Engineer: An aspartate on one of the target's helices lies against a cluster of aromatic side chains from our nanobody. The target is an Xre family transcriptional regulator from Acetobacter pasteurianus.

Target sequence: MKPLPPKSQRSLVKLGSDISVARRKRGFRLQDMSDATGFSIGALRRLEAGHPGSSIGMLCEVMRTLGEDNRLYNLIDISDDATGLALDTKKLPKRVRSSKDKFKDGF

Starting nanobody: DVQLQESGGGLVQAGGSLRLSCAASGSISRFIVMGWWRQAPGKEREFVARIFRRGSALLADSVKGRFTISIDSAENTLALQMNRLKPEDTAVYYCFALLDRSYWGQGTQVTVSS

Analyst: That is target Asp35, numbering each chain sequentially rather than by an antibody scheme. Binder Trp37, Phe96 and Trp104 rest against it, while the binder's CDR2 faces target Glu61, Arg64 and Thr65. All structures and binding effects here are computed, and none is measured.

Engineer: Binder Ser102, in CDR3, hydrogen-bonds to target Asp32 and Asp35, and its backbone also bonds to Asp32. Does S102L strengthen or weaken the complex?

Analyst: It is predicted to weaken it, and no reliable bound arrangement emerges. Leucine has no hydroxyl, so it probably gives up hydrogen bonds while putting a greasy group beside the carboxylates.

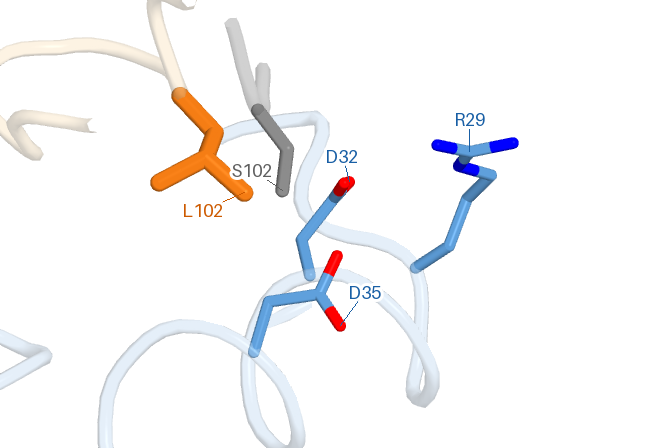
S102L beside target Arg29, Asp32 and Asp35, with the old side chain gray, the new one orange and target residues blue. Dashes in these pictures mark polar contacts in a single prediction; some don't hold up in repeat predictions, and the text doesn't count them.

Engineer: At that same serine, is S102T likely to strengthen binding?

Analyst: Yes, the prediction says so. Threonine keeps the hydrogen bonds and also packs against target Asp35, plausibly through its extra methyl. Elsewhere, binder Phe47 gains contact with target Thr37, and binder Leu58 with target Glu61. This variant becomes the parent, the design we build on and compare against until something beats it.

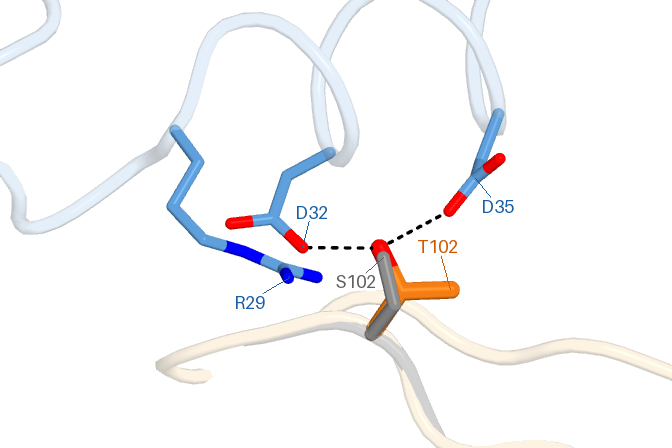
S102T with target Arg29, Asp32 and Asp35.

Engineer: Binder Leu99, in CDR3, only grazes target Phe28. What is the expected affinity change for L99R?

Analyst: A decrease, so leucine stays. The variant cannot be placed with confidence, and so faint an original contact does not explain the loss.

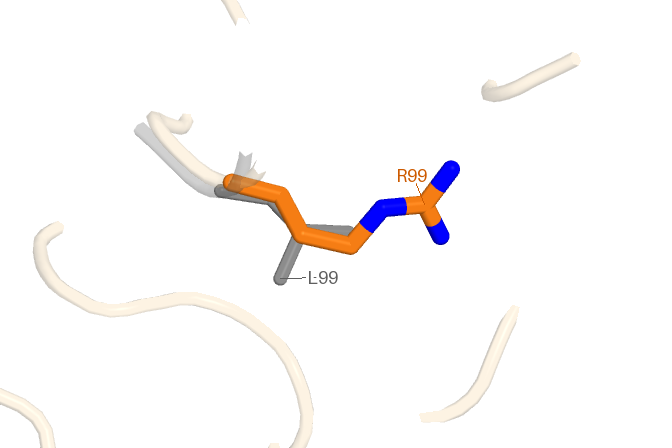
The L99R replacement in the binder.

Engineer: Binder Phe96, in CDR3, lies against target Asp35 and Ala36. Suppose F96Y were present. Would this be a poorer binder?

Analyst: Yes, a far poorer one by prediction, with no dependable binding geometry. The ring may sit too snugly against the helix to accommodate an added hydroxyl.

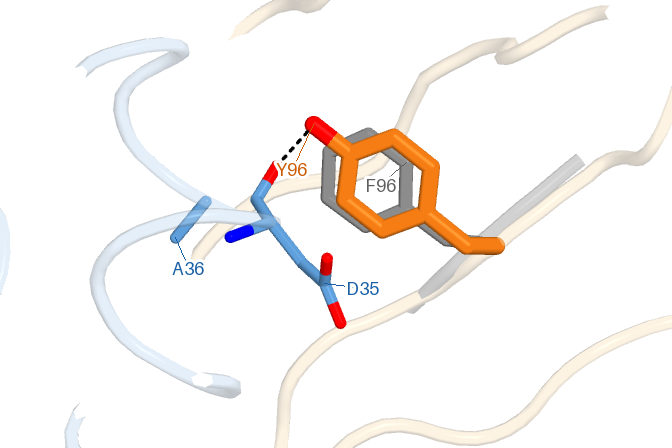
F96Y with target Asp35 and Ala36.

Engineer: In the parent, binder Val33 of CDR1 just brushes target Ala36. How's binding affected by V33Y?

Analyst: Very negatively in the prediction, which settles on no convincing complex. A light contact need not mean spare room, and tyrosine is probably too bulky here.

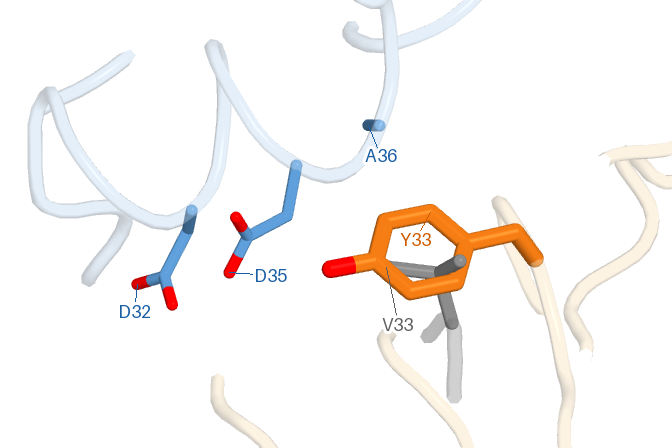
V33Y with target Asp32, Asp35 and Ala36.

Engineer: Binder Ser56, in CDR2, hydrogen-bonds to target Arg64. Does the S56D variant bind more tightly than the parent?

Analyst: Yes, it is modelled as tighter. The aspartate packs against Arg64 and forms a salt bridge with it. That charge pairing seems to outweigh a lost contact between binder Leu98 and target Asp32. The parent is now S56D/S102T.

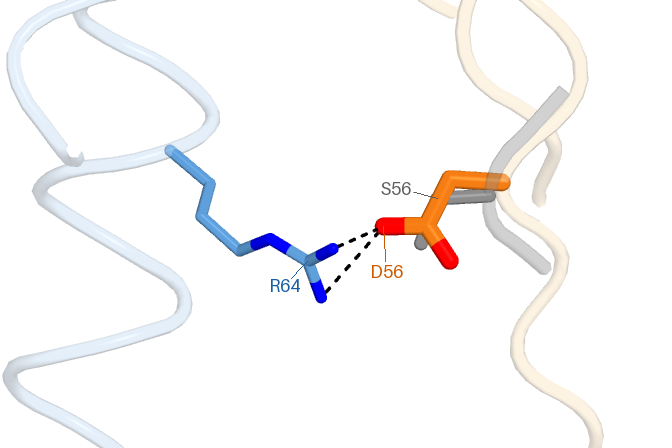
S56D with target Arg64.

Engineer: Binder Ile32, in CDR1, makes glancing contact with target Phe28 and Thr65. Does I32A strengthen or weaken the complex?

Analyst: It weakens the computed complex. Alanine keeps no lasting contact with the target, suggesting that even isoleucine's light nonpolar touch is useful.

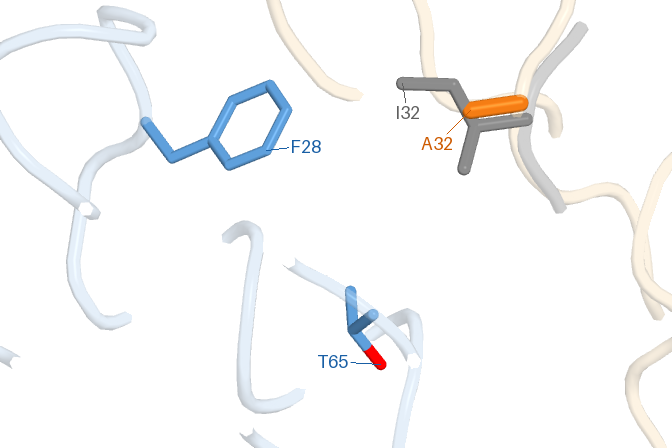
I32A with target Phe28 and Thr65.

Engineer: Binder Thr102 hydrogen-bonds to target Asp32 and Asp35 and packs against the latter. Is T102N likely to strengthen binding?

Analyst: No, it is predicted to weaken it greatly, leaving no trustworthy pose. Asparagine can donate hydrogen bonds, but its amide probably has the wrong reach and shape to stand in for the hydroxyl.

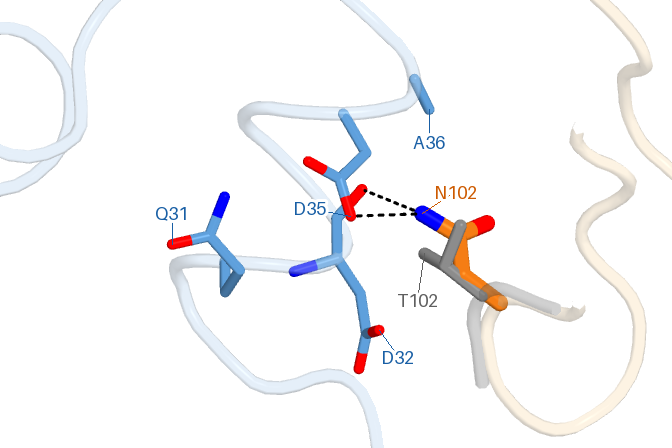
T102N with target Gln31, Asp32, Asp35 and Ala36.

Engineer: Binder Leu98, in CDR3, rests on target Phe28. What affinity change should we expect from L98M?

Analyst: A large predicted decrease. Methionine still meets Phe28 and also reaches target Asp32 and Thr65, so the contacts do not explain it. A flexible chain may cost more to hold in place than branched leucine.

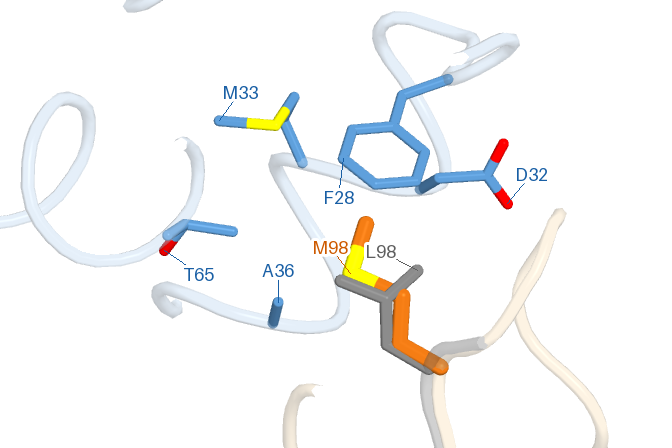
L98M with target Phe28, Asp32, Met33, Ala36 and Thr65.

Engineer: Suppose F96V removed the binder's ring from target Asp35 and Ala36. Would binding be poorer?

Analyst: Yes, much poorer as computed, and the docking becomes uncertain. Valine is probably too short to cover the surface that phenylalanine does.

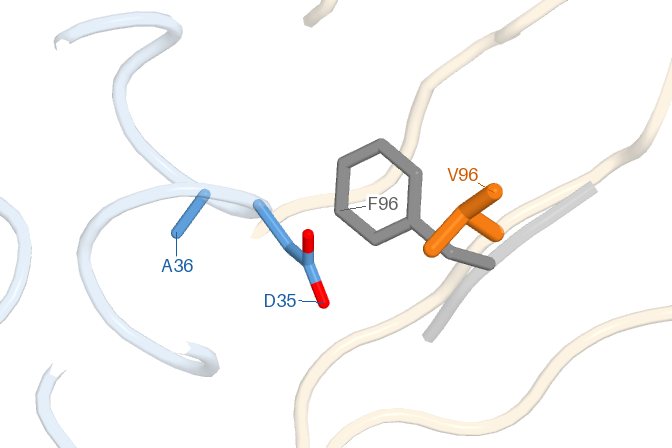
F96V with target Asp35 and Ala36.

Engineer: And how's binding affected by F96I, at that same contact?

Analyst: Negatively, by a wide predicted margin. Isoleucine only skims target Asp35 and Ala36. Asp35 also loses its hydrogen bond from binder Thr102 and a salt bridge that binder Arg45 makes in the parent. Binder Val33 and Leu98 now pack against Ala36, and Thr102 bonds to the backbone of target Asp32, apparently without compensating. Together with tyrosine and valine, this suggests a need for a flat ring with no polar tip.

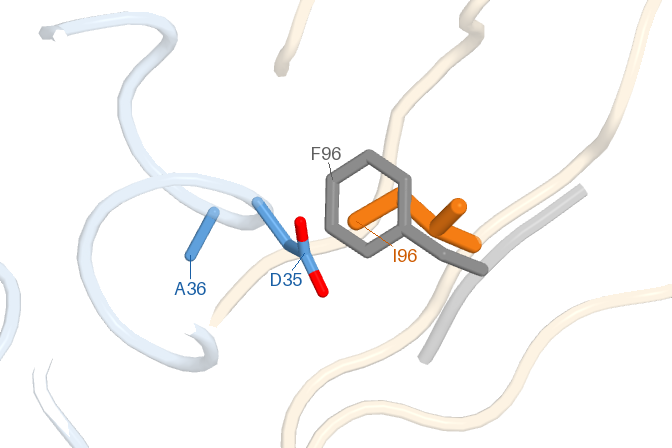
F96I with target Asp35 and Ala36.

Engineer: T102H replaces the binder threonine that bonds to target Asp32 and Asp35. Does this variant bind more tightly than the parent?

Analyst: No, predicted binding is far weaker, with no well-defined complex. Histidine's ring likely cannot fit where a small hydroxyl meets the aspartates.

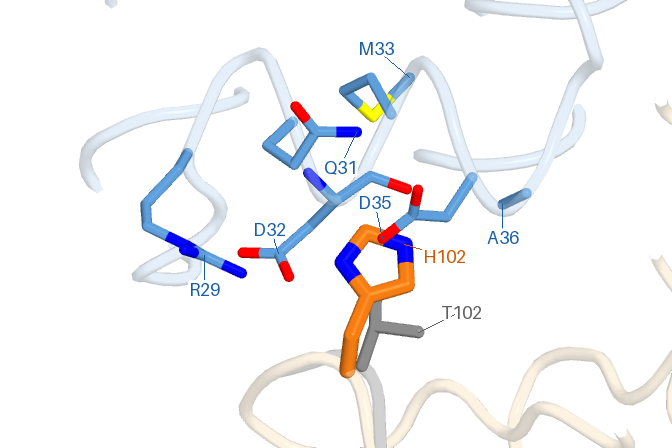
T102H laid onto the parent's pose, with target residues including Asp32 and Asp35.

Engineer: Binder Arg54, in CDR2, has no persistent target contact. Does R54D strengthen or weaken the complex?

Analyst: It is expected to strengthen it. The new aspartate forms a salt bridge with target Arg64, and binder Arg50 no longer sits close to that like charge. Added attraction and reduced repulsion may both contribute. The parent becomes R54D/S56D/S102T.

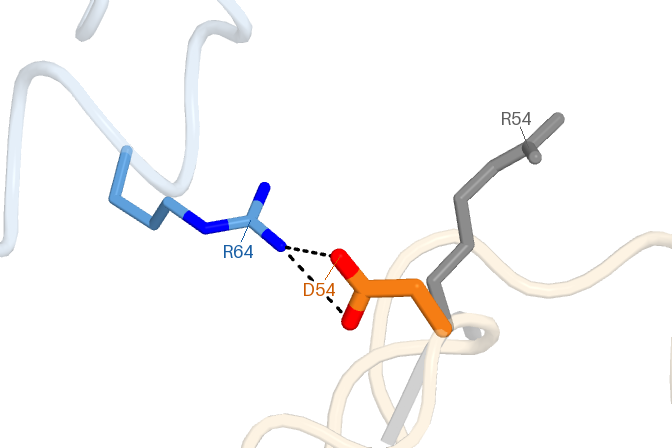
R54D with target Arg64.

Engineer: Binder Phe52, also in CDR2, leans on target Arg64 and Thr65. Is F52Y likely to strengthen binding?

Analyst: No, the prediction is weaker binding. Tyrosine keeps the Arg64 contact and hydrogen-bonds to target Glu61, but leaves Thr65. Binder Arg50 gains packing and a backbone hydrogen bond at target Thr37, and binder Asp56 packs against Arg64, while binder Thr102 loses its bond to target Asp35. The hydroxyl may shift the interface, trading away better contacts than it gains.

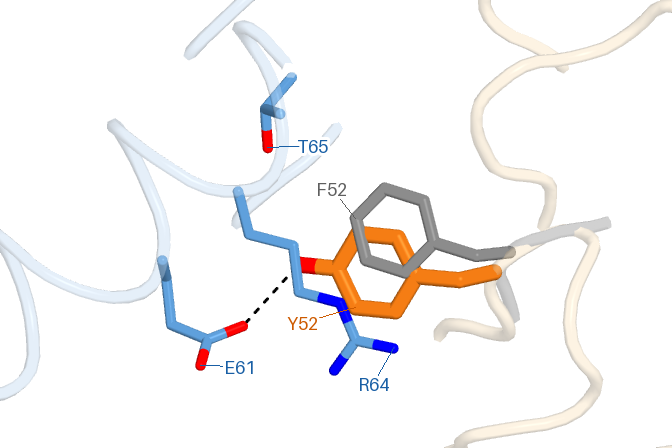
F52Y with target Glu61, Arg64 and Thr65.

Engineer: In this parent, binder Ile32 packs against target Phe28. What is the expected affinity change for I32Y?

Analyst: A computed decrease. Tyrosine finds no stable contact, despite the chance of pairing aromatic rings. Since alanine also loses contact, a medium-sized aliphatic side chain seems to fit best.

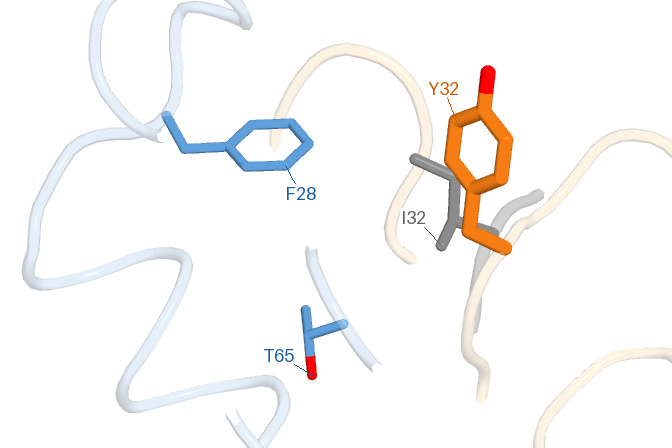
I32Y with target Phe28 and Thr65.

Engineer: Binder Asp100, in CDR3, lightly touches target Arg26, Gly27 and Phe28. With D100S present, would the nanobody be a poorer binder?

Analyst: No, it is predicted to be about as good, and the parent stays. Serine still brushes Gly27 and Phe28 but no longer Arg26, so the charge here probably adds little.

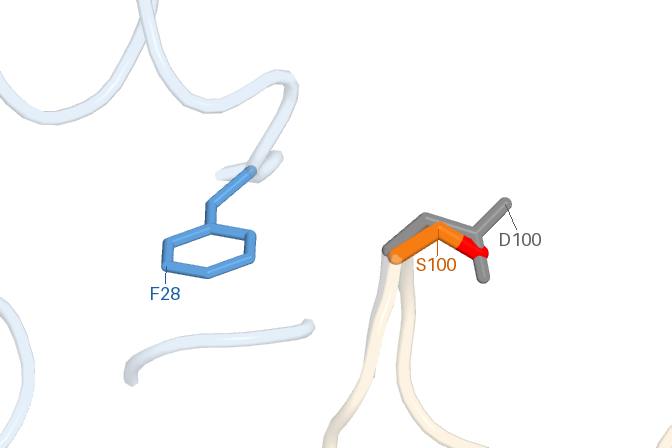
D100S with target Phe28.

Engineer: Back at binder Thr102 and its bonds to target Asp32 and Asp35, how's binding affected by T102D?

Analyst: Very negatively, as modelled. Aspartate keeps the backbone hydrogen bond to Asp32 and packs against both target residues, but loses the side-chain hydrogen bonds and puts a negative charge next to theirs. Repulsion probably compounds the loss of the hydroxyl.

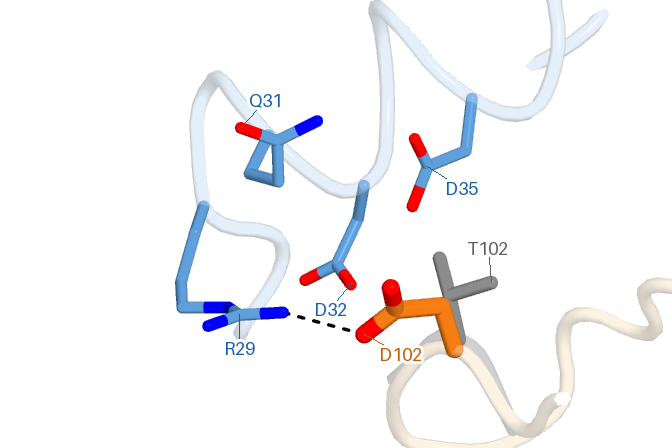
T102D with target Arg29, Gln31, Asp32 and Asp35.

Engineer: Which design is best overall?

Analyst: R54D/S56D/S102T, which is predicted to bind far better than the start and has a confidently modelled interface.

Final sequence: DVQLQESGGGLVQAGGSLRLSCAASGSISRFIVMGWWRQAPGKEREFVARIFRDGDALLADSVKGRFTISIDSAENTLALQMNRLKPEDTAVYYCFALLDRTYWGQGTQVTVSS

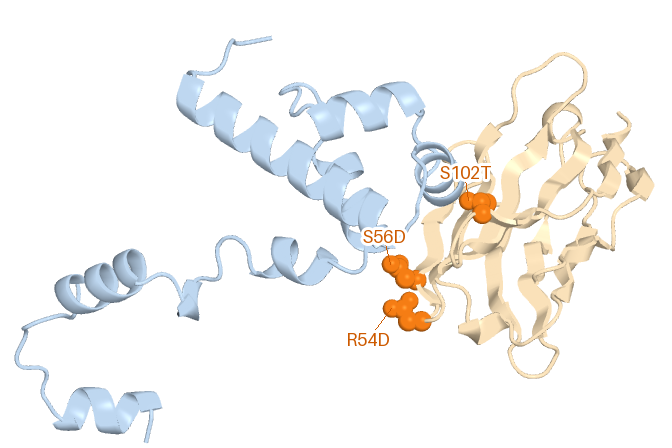
The whole final complex, with the target pale blue, the binder pale orange and the R54D/S56D/S102T side chains as orange spheres.

Engineer: So what does this target want from a binder?

Analyst: Around target Asp35, the predictions favor close aromatic packing from binder Trp37, Phe96 and Trp104, with Trp37 bonding to its backbone and binder Arg45 pairing with its charge. Binder Phe47 covers neighboring target Thr37 and Gly38. Binder position 102 does best with a small hydroxyl side chain facing target Asp32 and Asp35, threonine ahead of serine.

At target Arg64, they favor aspartates at binder positions 54 and 56, with binder Phe52 packed alongside and binder Arg50 paired with target Glu61. Target Phe28 suits the branched nonpolar side chains of binder Ile32 and Leu98.

On the binder, they argue against bulk, negative charge or a missing hydroxyl at 102, aliphatic replacements at 96, and tyrosine at 32, 33, 52 or 96. Alanine at 32, methionine at 98 and arginine at 99 are also disfavored, while 100 tolerates serine. Overall, the predictions favor preserving the nonpolar shapes and tuning the polar residues to the target charges they face.